# Antibody variants against a bacterial DUF1257 domain-containing protein

The target, a DUF1257 domain-containing protein (residues carry no prefix): MSHFTTMTTQLTDPDALRAALADVGYGEVELHDSPQPLYGYQGDVRSDRAHVIVRRAHIGRASNDLGFLHQEDGHYRAVISEYDRRKHDDSWLARLTARHAYHLTTDTLAAQGFTLTEETTERDGTVRMVLRRFQ

The starting antibody Fv (heavy chain H: and light chain L:, each numbered sequentially): VH: QITLKESGPTLVKPTQTLTLTCSFSGFSLSEERTMVGWIRQPPGKALEWLALIFARDAKGHTTSLKTRLTISKDTSKNQVVLTMTNMDPVDTATYYCAREYYSISIRIFSVYIWGQGTTVTVSS VL: ELVLTQPPSVSAAPGQKVTISCSGSSSNIGLYGVSWYQQLPGTAPKLLIYDNRARPSGIPDRFSGSKSGTSATLGITGLQTGDEADYYCGTLDASTHTAVFGGGTELTVL

Backbone model:
């Protein structure tokens, strides 16, 4: 029987989390202001809920939904099914957390009025960005 | 619940300076990806972006009006102020303030929440 | 002339489908996600689509968006008379360092 467990995380920002999820292979992510129910691998509605959801169709044929539930302390808890724990193990979550931090740090420049003027991807996958400050 | 409301004169004479205030609630301009901006729409015409102010006081202005526009904020009052000098009848429009969202890392810019707008007529 | 180009008008019957195009360049649509705004008669615009195809809460899935290269498309299926409105695309333009809107498209439901 597939069972969801929750895990504490250092994830705090829904947009950085969506970007981090795309970095680790999930380009389709739902963001909700109110928590929404997760679906189990049989297409069944579960009692578990989340604000940020990767629907099972994007994970695998027999997978459950992947969720992140916003807490009052400002952090997200990861809501991960036991069945999917091999895909979404501690190493994967650490990678997700590192990408989340990258996006937060990069977007600190937005608050200072920097804009992206060019972006290219090198053959080795390196992303080159050119930023210019307003004014 | 996020709201924005424009206030200021509804009638100005040509050459006068227009000052509009945006009062908002439900968010703080200290949030890193949040901006407040101004958009106008002349009667029966398209939307025209005017200016925005970033969380750390950086500003952007539409190029054609840059010398006429000033934008400022008072974070403690949750207000943003737009000033436009040398008003002309062609500046008659509905003026909107709006919460704008910008992220470098995911390359998004959107006008997320719009105020209801205030109509300003420039006439003798 | 306009940085983002839209057809001035489109029309279709109730229940039909319509698409609205938005053409830009590598410095705007080619670099930044496209947003779409609906402006019902006499009202302020409302965000309909962001990041090319994402829907805010409360926007029905009969509204869809897509992007290819430097062009974006808004799709509306199951047209209703309440969909009569002006529709604008918008994004950031890196070459001018400004936000830009298309000229707007008037949708008529006949």
């Amino acid at each position: 029987m597939s069972h969801f467990t929750t895990m504490t995380t250092q994830l705090t920002d829904p947009d950085a989390l969506r970007a981090a999820l795309a970095d680790v292979g999930y380009g389709e992510v739902e963001l909700h202001d109110s928590p929404q129910p997760l679906y189990g691998y049989q297409g069944d509605v579960r009692s578990d809920r989340a604000h940020v959801i990767v629907r099972r169709a994007h994970i695998g044929r027999a997978s459950n939904d992947l969720g992140f539930l916003h807490q009052e302390d400002g952090h997200y808890r990861a809501v991960i099914s036991e069945y999917d724990r091999r895909k979404h193990d501690d190493s994967w979550l650490a990678r997700l957390t590192a990408r989340h931090a990258y996006h937060l740090t990069t977007d600190t420049l937005a608050a200072q009025g920097f804009t992206l003027t060019e972006e290219t991807t090198e053959r080795d996958g390196t992303v080159r960005m050119v930023l210019r400050r307003f004014q | 619940q996020i709201t924005l409301k424009e206030s200021g004169p509804t009638l100005v004479k040509p050459t006068q300076t227009l000052t509009l205030t945006c009062s908002f609630s439900g968010f703080s301009l200290s949030e890193e990806r949040t901006m407040v901006g101004w958009i106008r729409q002349p009667p029966g015409k398209a939307l025209e972006w005017l200016a925005l102010i970033f969380a750390r006081d950086a500003k952007g202005h539409t190029t054609s009006l840059k010398t006429r526009l000033t934008i400022s904020k008072d974070t403690s009052k949750n207000q943003v102020v737009l000033t436009m000098t040398n008003m002309d009848p062609v500046d008659t429009a509905t003026y909107y303030c709006a919460r704008e969202y910008y992220s470098i890392s995911i390359r998004i810019f959107s006008v997320y929440i719009w105020g209801q707008g205030t109509t300003v007529t420039v006439s003798s | 002339e306009l940085v983002l180009t839209q057809p001035p008008s489109v029309s279709a019957a109730p229940g039909q489908k319509v698409t609205i195009s938005c053409s830009g360049s590598s410095s705007n649509i080619g670099l930044y996600g496209v947003s779409w705004y609906q402006q019902l008669p006499g009202t302020a615009p409302k965000l309909l689509i962001y990041d090319n195809r994402a829907r805010p809460s409360g926007i029905p899935d009969r509204f869809s968006g897509s992007k290819s290269g430097t062009s974006a498309t808004l799709g509306i299926t199951g047209l209703q008379t309440g969909d009569e409105a002006d529709y604008y695309c918008g994004t950031l333009d890196a070459s001018t360092h400004t936000a830009v809107f298309g000229g707007g498209t008037e949708l008529t439901v006949l």

All structures and binding effects here are computed, and none has been tested experimentally.

1. H:F54L replaces a CDR-H2 phenylalanine that rests against the target's Ala110, Gly113 and Phe134. The predicted loss is large, so the starting design remains the incumbent. The variant has no reliable modeled pose, which suggests that leucine cannot stand in for the broad aromatic ring.

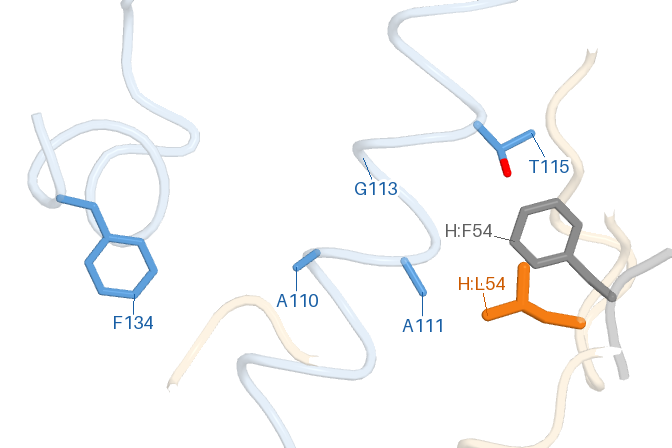
H:F54L near target Ala110, Gly113 and Phe134, with the old side chain gray, the new one orange and target residues blue. Dashes in these pictures mark polar contacts in a single prediction; a bond that most other predictions lack is treated as absent in the text.

2. H:S105Y changes a CDR-H3 serine that hydrogen-bonds to His103 and Asp107 and touches Thr106. The mutation is predicted to destabilize the complex severely. No dependable binding arrangement emerges, probably because tyrosine is too bulky for this polar spot against the target's helix.

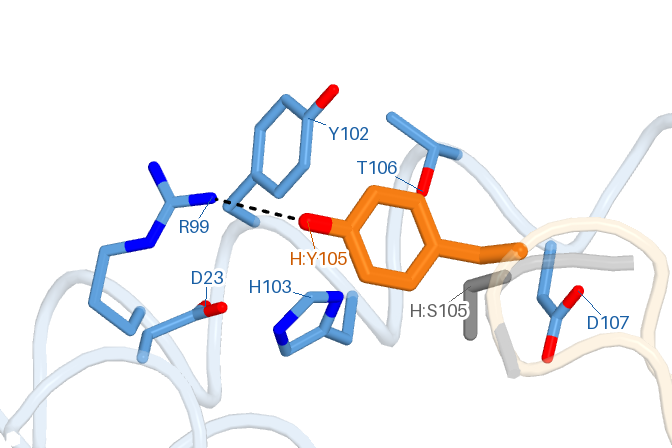
H:S105Y with target His103, Thr106 and Asp107.

3. H:A58L enlarges a CDR-H2 alanine that only grazes Gln112 and Gly113. A large predicted loss follows, and the antibody's placement becomes uncertain. Such faint contacts explain little, though there may be no room for leucine.

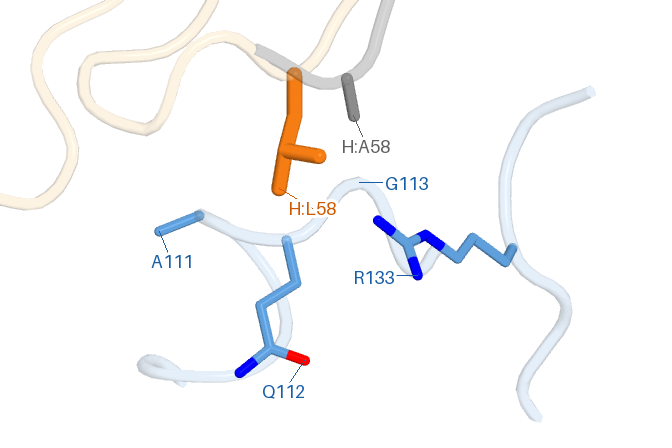
H:A58L laid onto the earlier design's pose, near target Gln112 and Gly113.

4. H:Y101R swaps out a CDR-H3 tyrosine that hydrogen-bonds to Asp15. Predicted stability is about unchanged, and the incumbent stays. Arginine forms a salt bridge with Asp15, but hydrogen bonds from H:Arg56 to Ala111 and from H:Ser105 to His103 disappear, perhaps canceling the benefit.

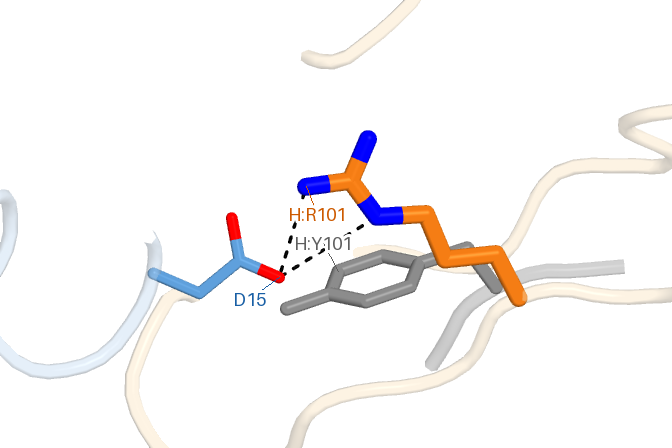
H:Y101R with target Asp15.

5. H:I104F alters a CDR-H3 isoleucine nestled against Thr106, Leu109, Ala110 and Phe114, its backbone hydrogen-bonded to Asp107. This is predicted to destabilize the complex. The variant cannot be placed reliably, and the larger, rigid ring may fit this hollow poorly.

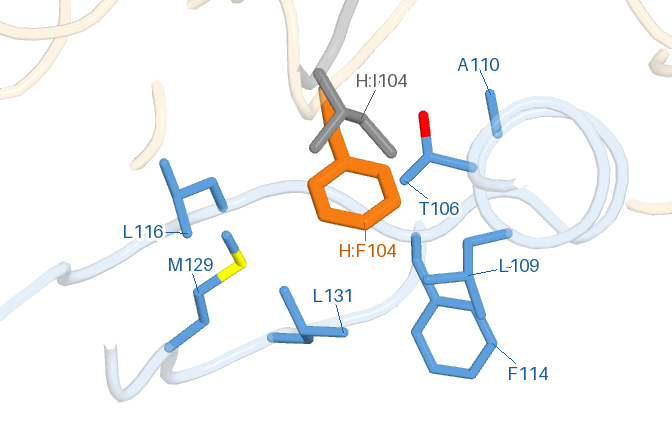
H:I104F among target Thr106, Leu109, Ala110 and Phe114.

6. L:H97P replaces a CDR-L3 histidine that hydrogen-bonds to Thr115 and Arg132 and touches Phe134. The result is a predicted gain, making this variant the incumbent. Proline lies against Thr115, Arg132, Arg133 and Phe134, while H:His61 gains a hydrogen bond to the Gln135 backbone and H:Tyr102 to Thr115. The compact ring may let the antibody settle better against the target's terminal strand.

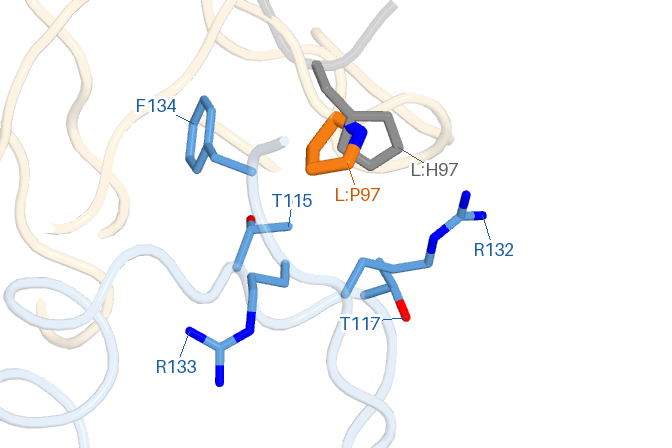
L:H97P with target Thr115, Arg132, Arg133 and Phe134.

7. H:R56N shortens a CDR-H2 arginine that leans on Ala111 and Gln112. It is predicted to stabilize the complex greatly and joins L:H97P in the incumbent. Asparagine keeps the Gln112 contact and H:Tyr102 now presses against Phe114, although some contacts elsewhere lapse. A short, neutral side chain may suit this helix end, but the contacts do not explain the size of the gain.

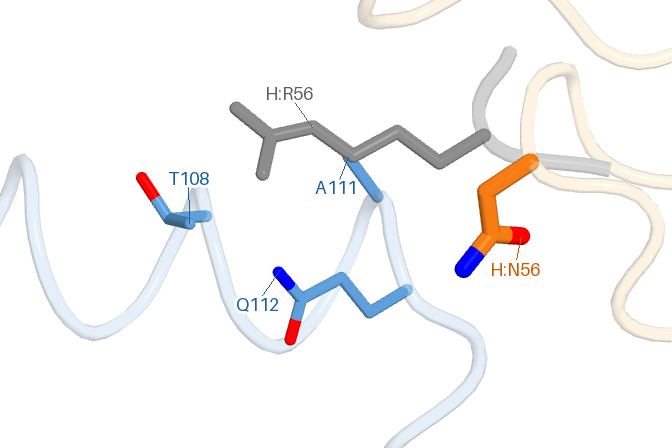
H:R56N near target Ala111 and Gln112.

8. H:R107S exchanges the CDR-H3 arginine that forms a salt bridge with Glu119. The variant suffers a large predicted loss and has no trustworthy pose. Serine offers neither the charge nor the reach, so the bridge is likely an important anchor.

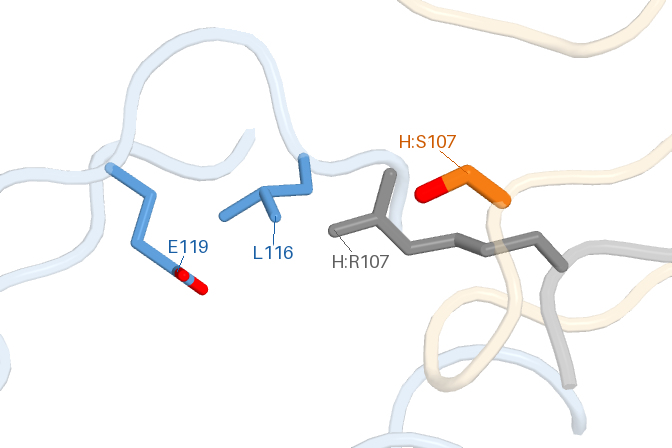
H:R107S with target Leu116 and Glu119.

9. H:S103K + L:A54R changes a CDR-H3 serine hydrogen-bonded to Asp107 and a CDR-L2 alanine with no lasting target contact. Together they give a predicted gain, and both are carried forward. H:Lys103 forms salt bridges with Asp13 and Asp15 while touching Asp107, and H:Arg33 gains a hydrogen bond to the Asp107 backbone. L:Arg54 sits near Arg18, a potentially repulsive pairing. The lysine's chemistry looks more favorable, but neither mutation is tested alone, so the credit belongs to the pair.

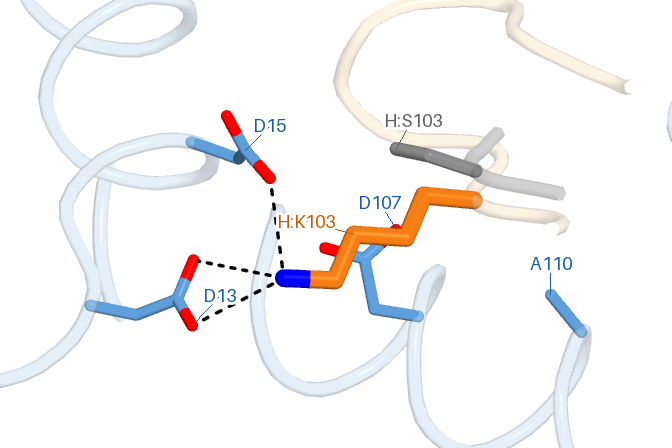
H:S103K with target Asp13, Asp15 and Asp107.

10. H:I106G removes a CDR-H3 side chain that lies against Asp15 and Arg18. The change is predicted to destabilize the complex. Glycine hardly reaches either residue, and H:Tyr101 loses its hydrogen bond to Asp15. Lost packing and a floppier loop probably outweigh new contacts, including a salt bridge from H:Lys103 to Asp107.

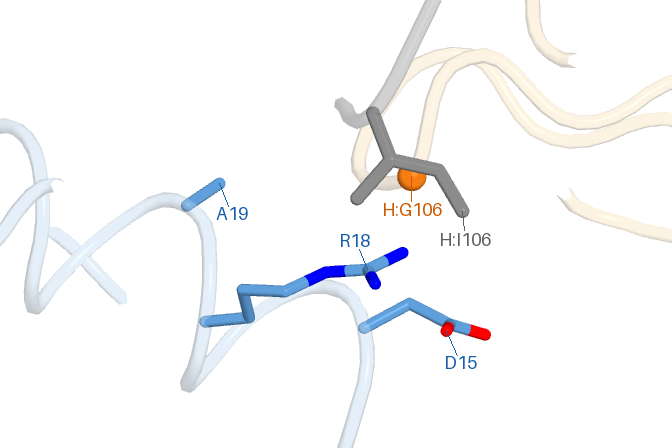
H:I106G near target Asp15, Arg18 and Ala19.

11. H:H61Y replaces a CDR-H2 histidine that holds Gln135 through packing and through side-chain and backbone hydrogen bonds. The prediction is essentially level, leaving the incumbent in place. Tyrosine retains only the bond between backbones, suggesting that histidine's side-chain contacts add little.

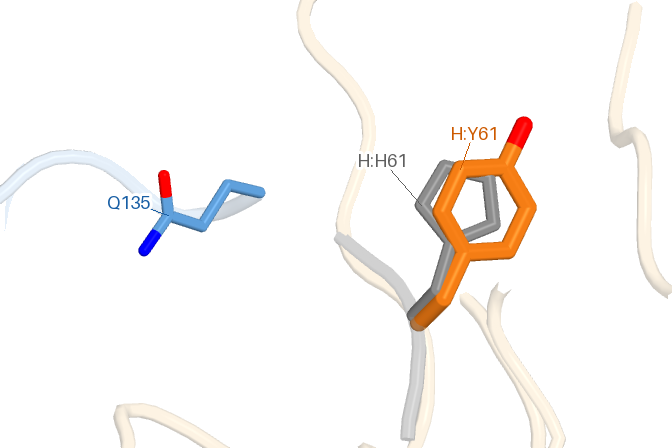
H:H61Y with target Gln135.

12. H:I104L returns to the isoleucine, which now touches Thr106, Ala110, Thr115 and Leu116. Predicted stability holds about steady, and the incumbent is retained. Leucine preserves the backbone bond to Asp107 and the packing, except against Thr115, which also loses hydrogen bonds from H:Tyr102 and L:Tyr32. An aliphatic side chain of the same size seems sufficient.

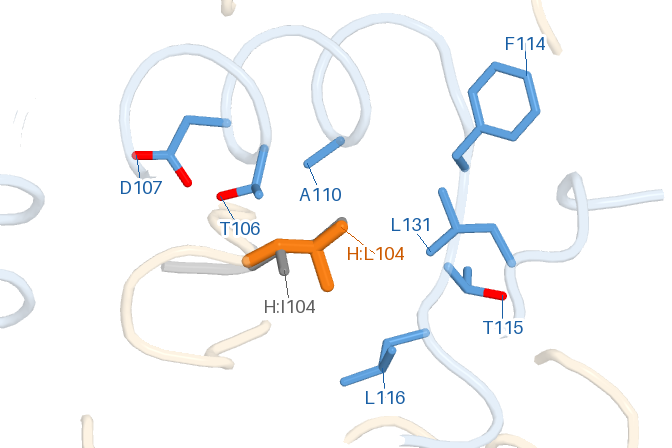
H:I104L among target Thr106, Ala110, Thr115 and Leu116.

13. H:I104T puts a smaller, polar residue into that same site between helix and strand. The outcome is a predicted loss. Threonine adds hydrogen bonds to Thr106 and Asp107, but of the earlier packing only Ala110 remains. Polar bonds apparently cannot repay the lost nonpolar contact.

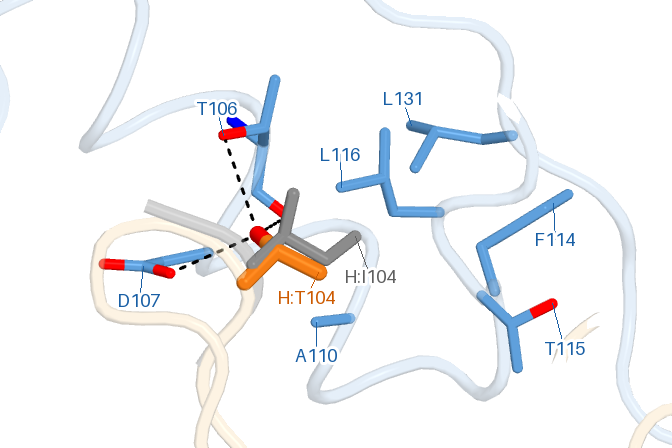
H:I104T with target Thr106, Asp107, Ala110 and Leu116.

14. L:L92A trims a CDR-L3 leucine that rests on Phe134. This is predicted to destabilize the complex sharply. Alanine makes no persistent target contact, and the hold of H:His61 and H:Lys66 on Gln135 loosens in the model. Leucine probably helps seat the target's C-terminal end.

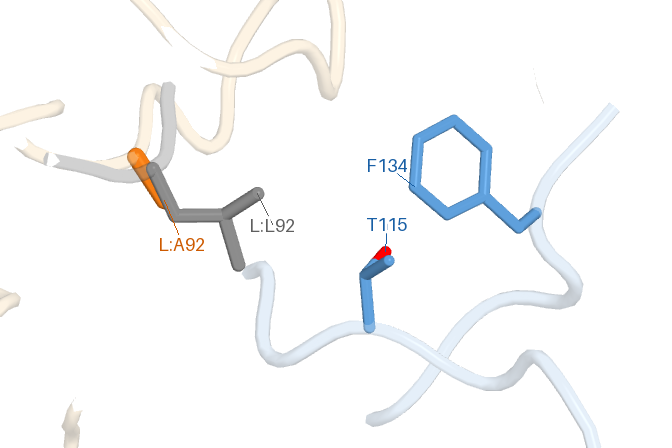
L:L92A near target Thr115 and Phe134.

15. L:T96D introduces a negative charge at a CDR-L3 threonine whose backbone hydrogen-bonds to Arg132. No clear change is predicted, so the incumbent stands. Aspartate merely brushes Arg132 and forms no salt bridge. A new hydrogen bond from H:Lys66 to the Gln135 backbone may help offset bonds lost at Arg132 and Thr115.

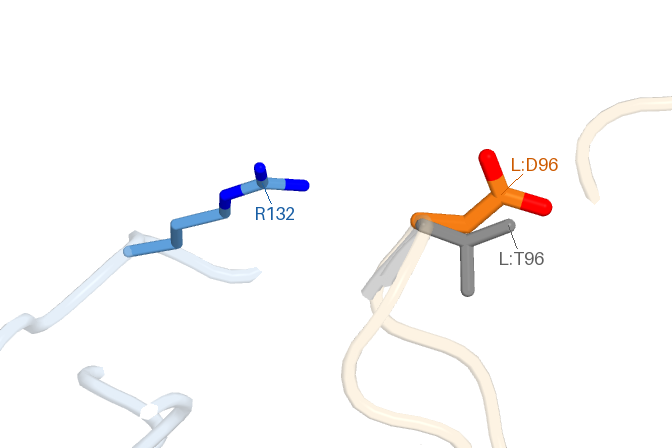
L:T96D with target Arg132.

16. H:S105H revisits the serine, which now touches His103 and hydrogen-bonds to Asp107 through both side chain and backbone. The predicted loss is large, with no well-defined pose. As with tyrosine, a ring probably crowds a site suited to a small hydroxyl.

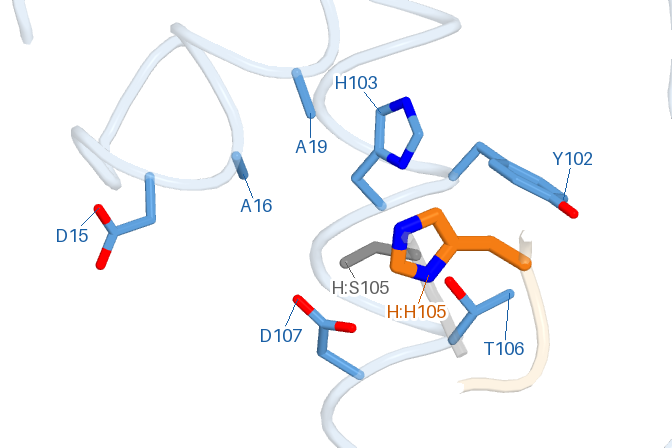
H:S105H with target His103, Thr106 and Asp107.

The best design overall carries H:R56N + H:S103K + L:A54R + L:H97P, a large predicted gain over the start, with a confidently modeled interface: VH: QITLKESGPTLVKPTQTLTLTCSFSGFSLSEERTMVGWIRQPPGKALEWLALIFANDAKGHTTSLKTRLTISKDTSKNQVVLTMTNMDPVDTATYYCAREYYKISIRIFSVYIWGQGTTVTVSS VL: ELVLTQPPSVSAAPGQKVTISCSGSSSNIGLYGVSWYQQLPGTAPKLLIYDNRRRPSGIPDRFSGSKSGTSATLGITGLQTGDEADYYCGTLDASTPTAVFGGGTELTVL

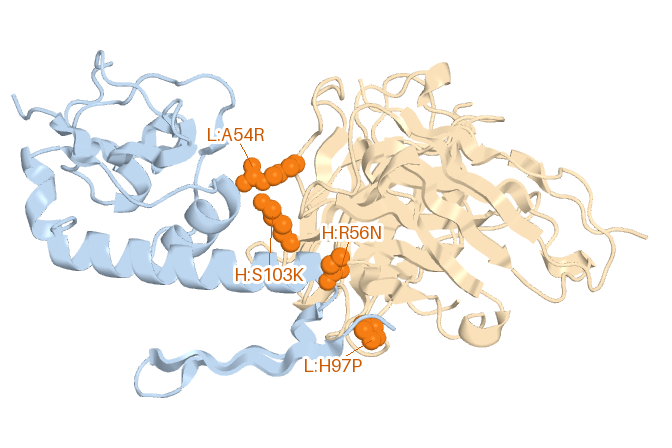
The final complex, with the target pale blue, the antibody pale orange and side chains that differ from the start as orange spheres.

Against this target, the predictions favor a CDR-H3 that combines positive charge with a close fit. That means arginine at H:107 for Glu119, a small serine at H:105 for Asp107, isoleucine or leucine at H:104 against Thr106, Ala110 and Leu116, and a side chain such as isoleucine at H:106 to cover Asp15 and Arg18. Lysine at H:103 complements Asp13 and Asp15, though its predicted benefit is seen only alongside L:Arg54.

Around the helix end and terminal strand, the predictions favor an aromatic H:Phe54 and a hydrophobic L:Leu92 against Phe134, a short, neutral H:Asn56 beside Gln112, and a compact L:Pro97 against Thr115 and Arg132. They argue against added bulk at H:58 and H:105, phenylalanine or threonine at H:104, and trimming the side chains at H:54, H:106, H:107 or L:92.